# Substitutions in a minibinder against molybdopterin synthase sulfur carrier subunit

The target was molybdopterin synthase sulfur carrier subunit.

Target sequence: MVTIRYFGPFRDLTKTTEEEVPGGQTVRDLLGLLEERHGEIFSPSEQPVPVAGRLILLVNGRHVQHLDGLDTYLSDQDVLSVFPLLGGG

Starting binder: PSEAEVNRHASEIFNAVKNGEDPEKIVELGRRFIEEEGISALRGIRLLRKYFEKHAKSPPEKSDAAAYISLLASEFLPQ

Computed backbone of the complex, before any changes:
């Protein structure tokens, strides 16, 4: 199982700090699942706003930008951390 | 808060980021920094951002540093 961890306002939105989902999928696949469970804010769609413009996604503590982006593959026991792009610096 | 104590906390957090430590640990270290130094979350995050910008050298380090500043802002600042 992959662990999804929610930070910031997403803990309130999902009403949990974490949940488990099947591994063997890409970040894009997992976002589709999160969209189905928790709403459009998790959509993997690049329209109207690209994912990178609205979500921060870490795989095992590393930003997906220096992995394979949304095509980054997650296996069992991997962790996807998810939070909105706020105040980005 | 003294510059030495700010740098001690900031370096600990930055090293945890560089080592790929769990985001939950990074949040806990950030919370501890704010609480132990008795500073506002906003000021704490600005001090951490300044430290991270000075010390992150490679594009991956800069990308991770920016992501973790956003994480801390998301956790501790009003939404």
């Amino acid at each position: 199982m992959v662990t999804i961890r929610y930070f910031g306002p997403f803990r309130d939105l999902t009403k949990t700090t974490e949940e488990e989902v099947p591994g063997g999928q890409t970040v894009r696949d997992l976002l589709g699942l999160l969209e189905e469970r928790h709403g459009e804010i998790f959509s993997p769609s690049e329209q109207p706003v690209p994912v990178a413009g609205r979500l921060i996604l870490l795989v095992n503590g590393r930003h997906v930008q220096h992995l394979d982006g949304l095509d980054t593959y997650l296996s069992d026991q991997d962790v996807l951390s998810v939070f909105p792009l706020l105040g980005g610096g | 808060p003294s510059e030495a104590e700010v740098n001690r906390h900031a370096s600990e957090i930055f090293n945890a980021v560089k080592n790929g430590e769990d985001p939950e640990k990074i949040v806990e270290l950030g919370r501890r920094f704010i609480e132990e130094e008795g500073i506002s979350a906003l000021r704490g995050i600005r001090l951490l951002r300044k430290y991270f910008e000075k010390h992150a050298k490679s594009p991956p380090e800069k990308s991770d540093a920016a992501a973790y500043i956003s994480l801390l802002a998301s956790e501790f600042l009003p939404q």

Every structure and binding outcome here is a prediction, with no experimental measurement behind it.

## Step 1: D64Q

D64Q, in the binder's fourth helix, was computed to be strongly favorable. The aspartate had formed a salt bridge with the target's R62 and a hydrogen bond to its H63 backbone. Glutamine kept that hydrogen bond, rested against R62 and also bonded to the target's G61 backbone, although binder S63 lost its bond to target Q65. A longer, neutral amide probably suited the exposed backbone of this loop. The variant became the incumbent.

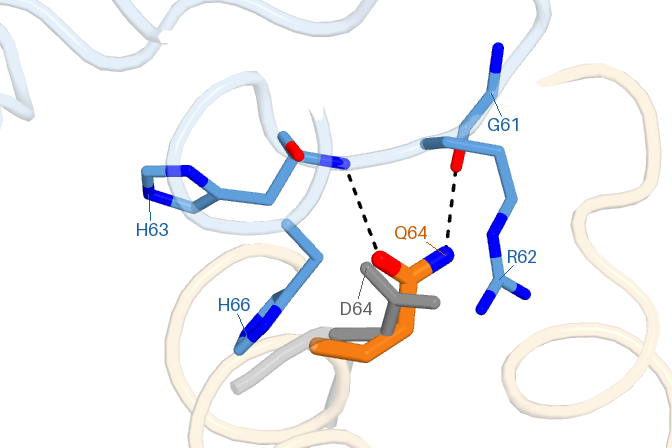
D64Q beside target G61, R62, H63 and H66, with the old side chain gray, the new one orange and target residues blue. In every panel, a dashed line is a polar contact in that particular model; the description keeps to bonds found in a majority of the models.

## Step 2: Y68E

Y68E left the binder far less likely to bind, by the model. In helix 4, the tyrosine had covered target L58 and hydrogen-bonded to the G61 backbone. With glutamate, no reliable complex emerged, plausibly because a shorter, charged side chain could not replace a ring against leucine.

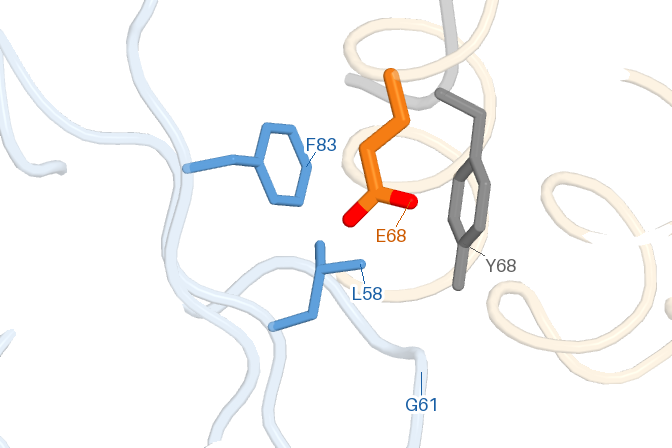
Y68E laid onto the earlier pose, near target L58, G61 and F83.

## Step 3: L71R/A73F

L71R/A73F, both in helix 4, was computed to be highly unfavorable. L71 had nestled against the target's F7 and F83, while A73 only grazed its L86 and G87. The variant could not be placed with confidence. Putting a charge against aromatic rings was a likely cost, but the added phenylalanine may have contributed.

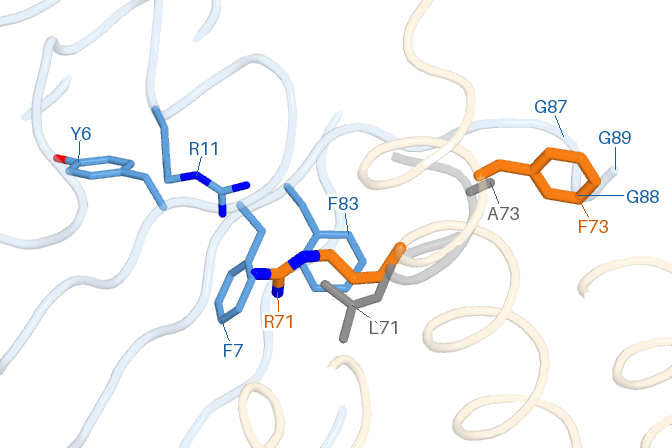
L71R/A73F laid onto the earlier pose, with target residues including F7, F83 and G87.

## Step 4: I69Y

By the model, I69Y made binding less likely. This helix 4 isoleucine had no consistent target contact, whereas tyrosine reached target L86. Binder S63 regained its bond to target Q65, but P23, P60 and S70 lost their contacts with target G61, H66 and the L86 backbone, respectively. The new contact apparently came at the expense of the fit elsewhere.

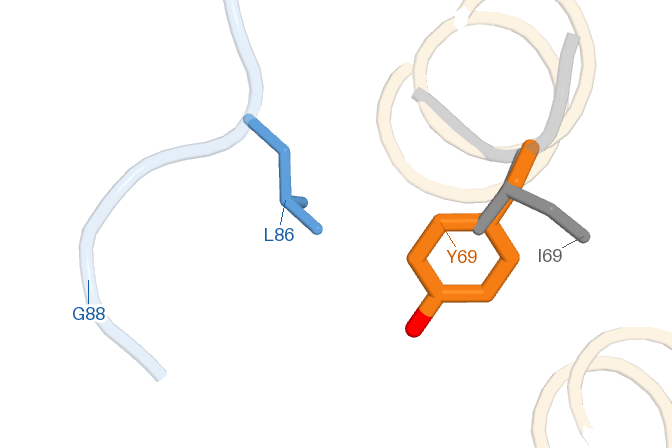
I69Y near target L86 and G88.

## Step 5: P60N/Q64H

The P60N/Q64H pair was computed to be very unfavorable. P60, early in helix 4, had leaned on target H66, and Q64 had bonded to the target's G61 and H63 backbone. The variant's placement was uncertain. A rigid histidine might not reproduce glutamine's bonds, though neither substitution was tested alone.

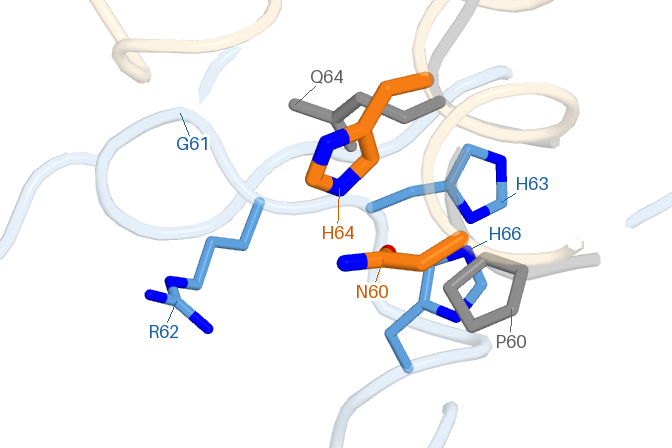
P60N/Q64H beside target G61, R62, H63 and H66.

## Step 6: G20A/P60E

With G20A/P60E, the binder was more likely to bind, by the model. The loop glycine had only brushed target N60, G61 and R62, and alanine now sat against G61. E60 preserved proline's contact with target H66 and added a salt bridge to R62, giving that arginine an acidic partner again. Binder K18 lost a backbone hydrogen bond to target R62, and S70 its bond to the target's L86 backbone. Either substitution could have supplied the gain, and both passed into the new incumbent.

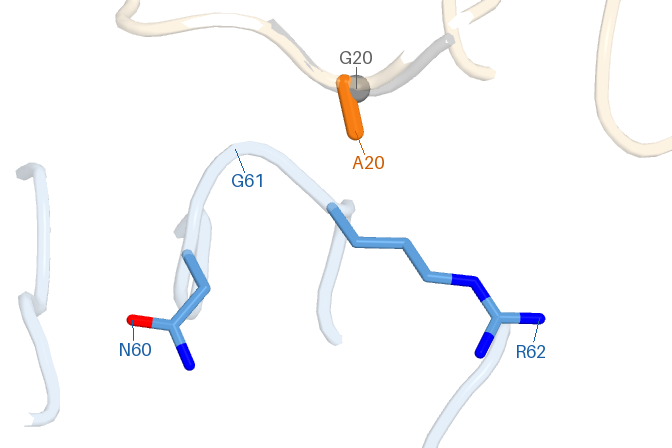
G20A beside target N60, G61 and R62.

## Step 7: E60S/S70D

E60S/S70D was computed to be sharply unfavorable. Serine at 60 gave up both the salt bridge to target R62 and the contact with H66, which binder S63 also lost. The binder shifted, so that helix 4 position 70, formerly skimming target I56, F83 and L86, now skimmed H63 and H66. Losing the charge pair and bringing an acid toward a nonpolar patch could both have hurt.

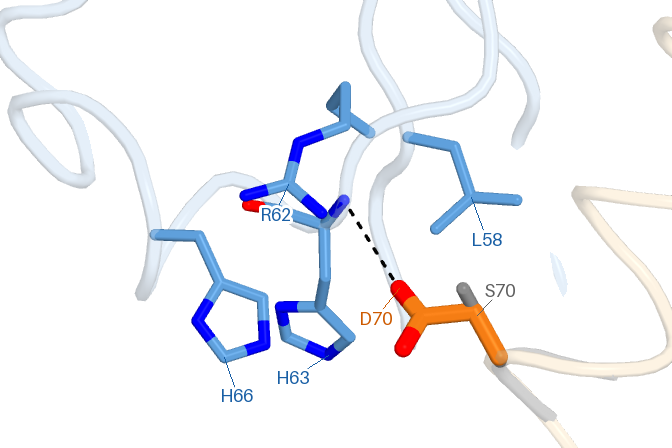
S70D with the old binder laid onto the new pose, near target L58, R62, H63 and H66.

## Step 8: E24F/E75W

Binding became much less likely with E24F/E75W, by the model, and no dependable pose was found. E24, in helix 2, had touched target F7 and paired with R5. E75, in helix 4, had also touched F7, while bonding to the target's G8 backbone and pairing with R11. Aromatic rings could form neither salt bridge and may have crowded F7.

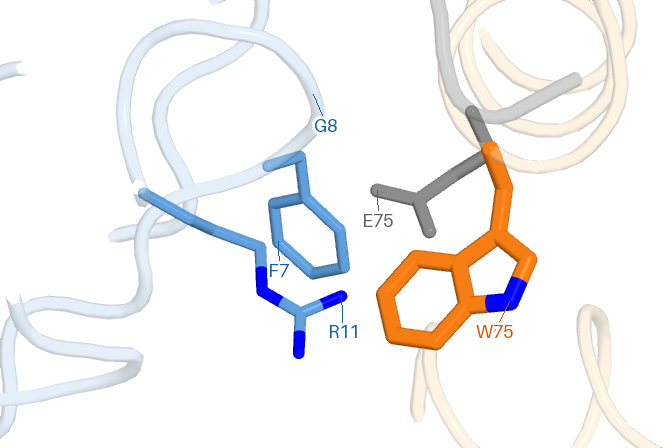
E75W near target F7, G8 and R11.

## Step 9: A20S/L71F

A20S/L71F was computed to be heavily unfavorable. A20 had lain against target G61, and L71 against F7 and F83, but the variant had no trustworthy pose. Phenylalanine kept position 71 nonpolar, so shape may have mattered there, unless the serine was responsible.

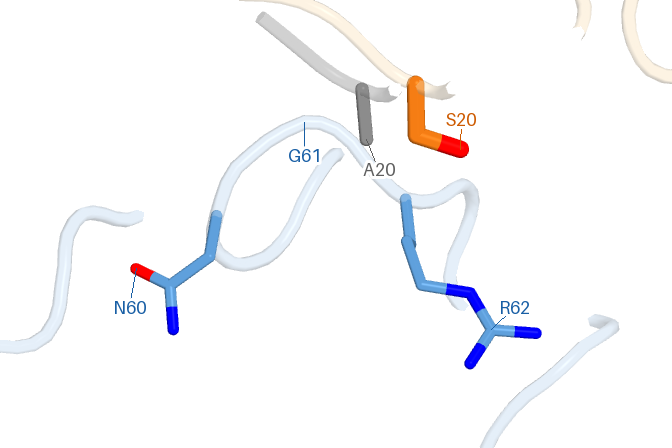
A20S beside target N60, G61 and R62.

## Step 10: S70E

S70E was computed to be about neutral. Where serine had made only glancing contact, glutamate lay along target I56 and L85 and hydrogen-bonded to the L86 backbone. The cost of stripping water from its charge may have offset these additions. The incumbent kept S70.

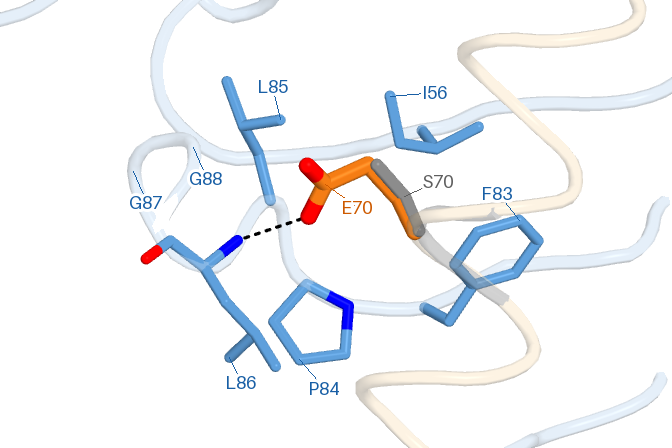
S70E among target residues including I56, F83, L85 and L86.

## Step 11: I69F/L71Y

The model rated I69F/L71Y far less likely to bind and gave it no clear placement. I69 had made no lasting target contact, while L71 had fitted against target F7 and F83. Tyrosine may have been too bulky at 71, but a ring at 69 had already been unfavorable alone.

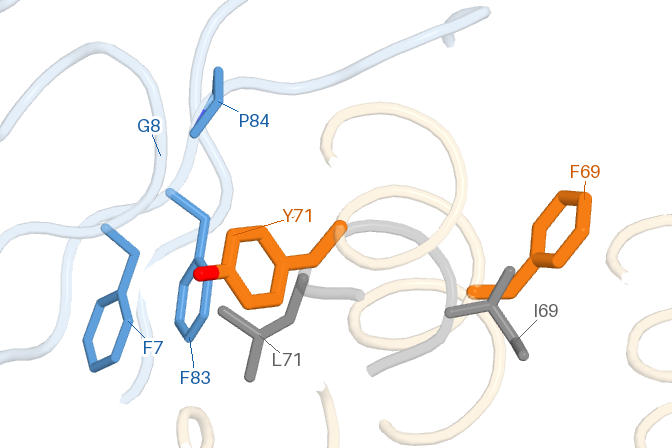
I69F/L71Y with target F7, G8, F83 and P84.

## Step 12: E60R

On its own, E60R was computed to be strongly unfavorable. Arginine still touched target H66, but the salt bridge to target R62 gave way to neighboring positive charges, and binder S63 no longer rested on H66. Repulsion was the likely explanation, which supported the value of an acid here.

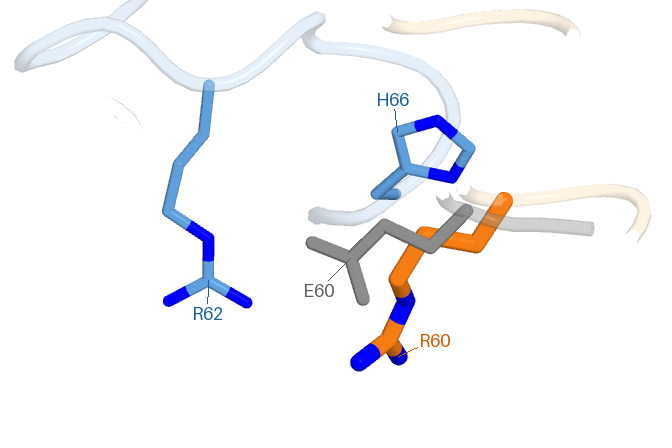
E60R beside target R62 and H66.

## Step 13: A20M/L71P

A20M/L71P was much less likely to bind, by the model. The contacts of A20 with target G61 and of L71 with F7 and F83 gave way to an unresolved complex. Proline lacks the backbone NH that a helix needs and probably distorted helix 4; methionine may also have crowded the target loop.

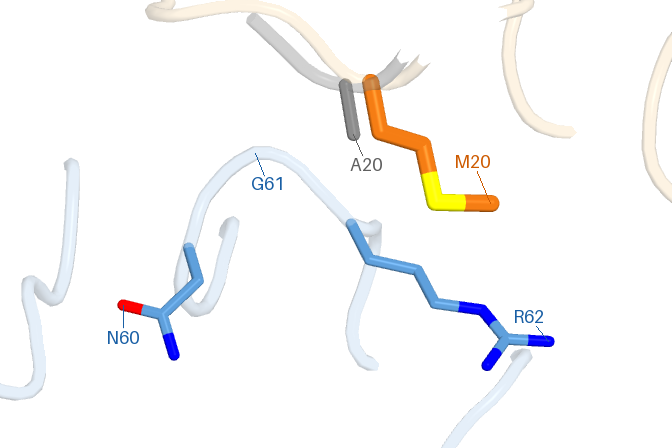
A20M near target N60, G61 and R62.

## Step 14: S63E/A67M

For S63E/A67M, the computed effect was very unfavorable. S63 had touched and hydrogen-bonded to target H66, and A67, a turn further along helix 4, had sat against target I56. No convincing pose remained, perhaps because longer side chains held the helix away from the target.

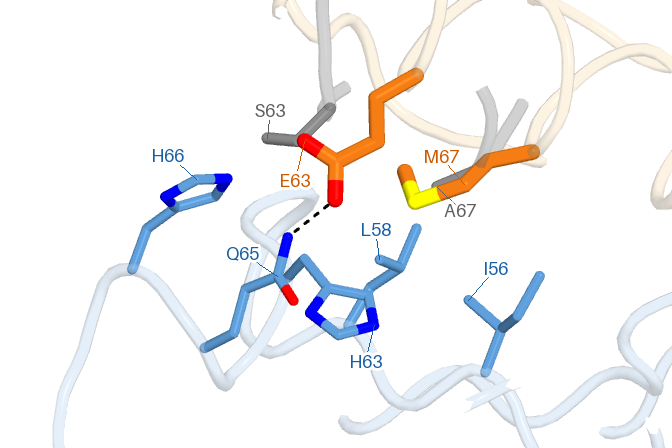
S63E/A67M near target I56, L58, H63, Q65 and H66.

## Step 15: E60I/S63F

E60I/S63F made binding far less likely, by the model, leaving the pose in doubt. Nonpolar side chains could supply neither E60's salt bridge to target R62 nor S63's hydrogen bond to target H66. This part of the target seemed to prefer polar partners, although the separate effects were unknown.

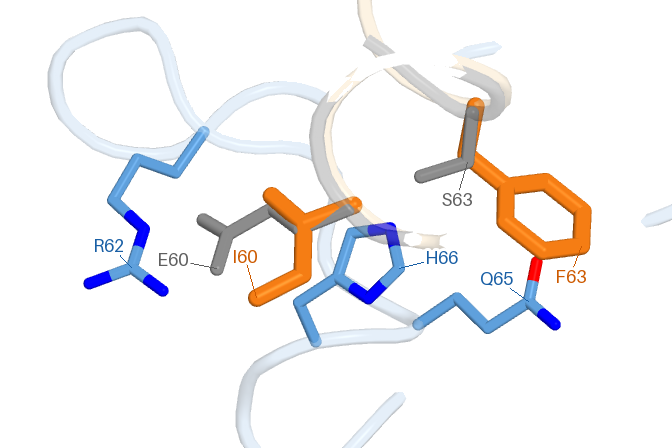
E60I/S63F beside target R62, Q65 and H66.

## Step 16: S63N/A73L

S63N/A73L was computed to be unfavorable. Asparagine kept serine's interactions with target H66 and also touched H63. Leucine pressed on target L86, which alanine had scarcely reached, and binder S70 recovered its bond to that residue's backbone. These contacts did not explain the decline.

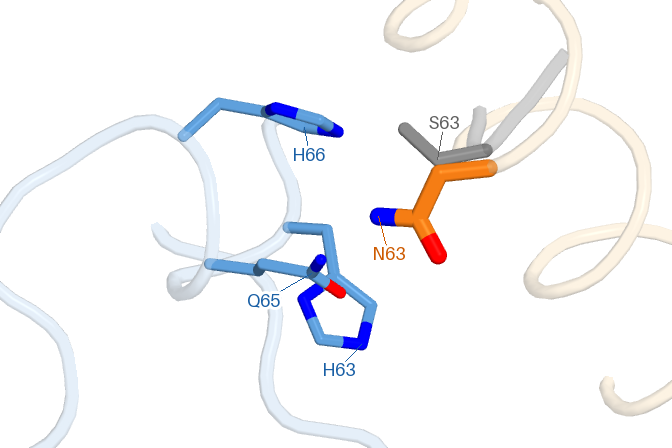
S63N near target H63, Q65 and H66.

## Step 17: H9Y/E24L

The model judged H9Y/E24L more likely to bind. Position 9, in helix 1, had no persistent target contact before or after. Leucine at 24 still lay against target R5 and F7, losing glutamate's salt bridge to R5 but also its unfavorable proximity to target E18. Relieving that repulsion and offering F7 a nonpolar neighbor may have helped, though an indirect effect of Y9 could not be excluded. The incumbent took on both substitutions.

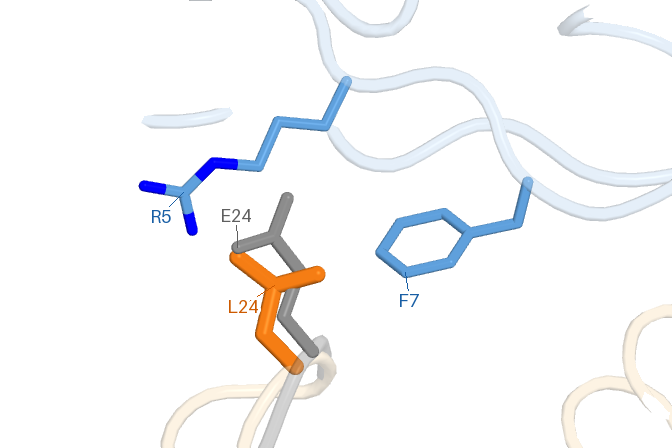
E24L beside target R5 and F7.

## Step 18: E60D/E75T

E60D/E75T was computed to be highly unfavorable. The shorter aspartate touched and hydrogen-bonded to target H66 but no longer paired with R62. Threonine only grazed target G8, giving up E75's interactions with F7, the G8 backbone and R11. Binder A67 and S70 gained contacts with target H63 and F83, respectively, which apparently did not compensate. Glutamate's reach may have mattered at either position.

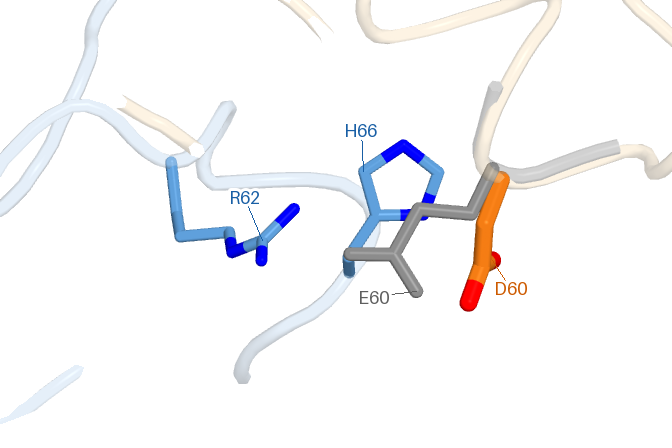
E60D beside target R62 and H66.

## The resulting design

The best design carried H9Y/G20A/E24L/P60E/D64Q. By the model, it was far more likely to bind than the starting binder, and its interface was predicted with confidence.

Final binder: PSEAEVNRYASEIFNAVKNAEDPLKIVELGRRFIEEEGISALRGIRLLRKYFEKHAKSPEEKSQAAAYISLLASEFLPQ

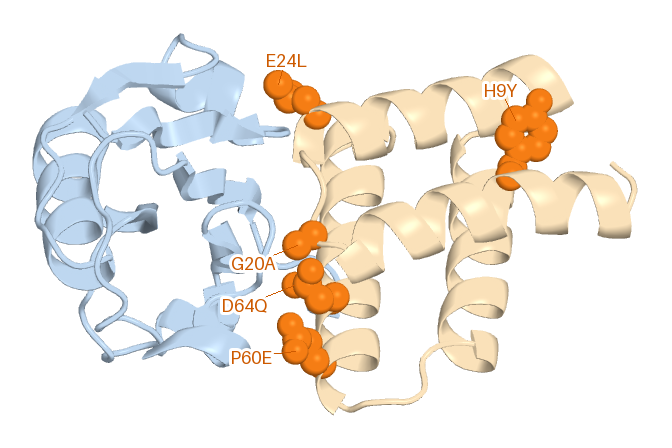
The final complex, with the target pale blue, the binder pale orange and side chains that differ from the start as orange spheres.

## What the predictions favored

On the target's nonpolar strands, the predictions favored retaining the binder's hydrophobic cover: P23, L24 and V27 on F7, L71 on F7 and F83, A67 on I56, and Y68 on L58, with its hydrogen bond to G61. Glutamate at 68 was strongly disfavored. So was every replacement of L71, although each came with a second substitution.

Around the target's G61 to H66 stretch, the predictions favored a backbone-bonding glutamine at binder position 64, the only gain traced to a single substitution. The preferred design also had a small alanine at 20, a serine at 63 and a glutamate at 60 long enough to reach target R62. Its D22 and E75 paired with the target's R5 and R11.

The predictions argued against a positive charge at binder position 60, an aromatic ring at 69, and combinations that shortened E60 and E75 or enlarged S63 and A67. New contacts with target L86 brought no predicted gain in any variant that was built with a larger side chain reaching it.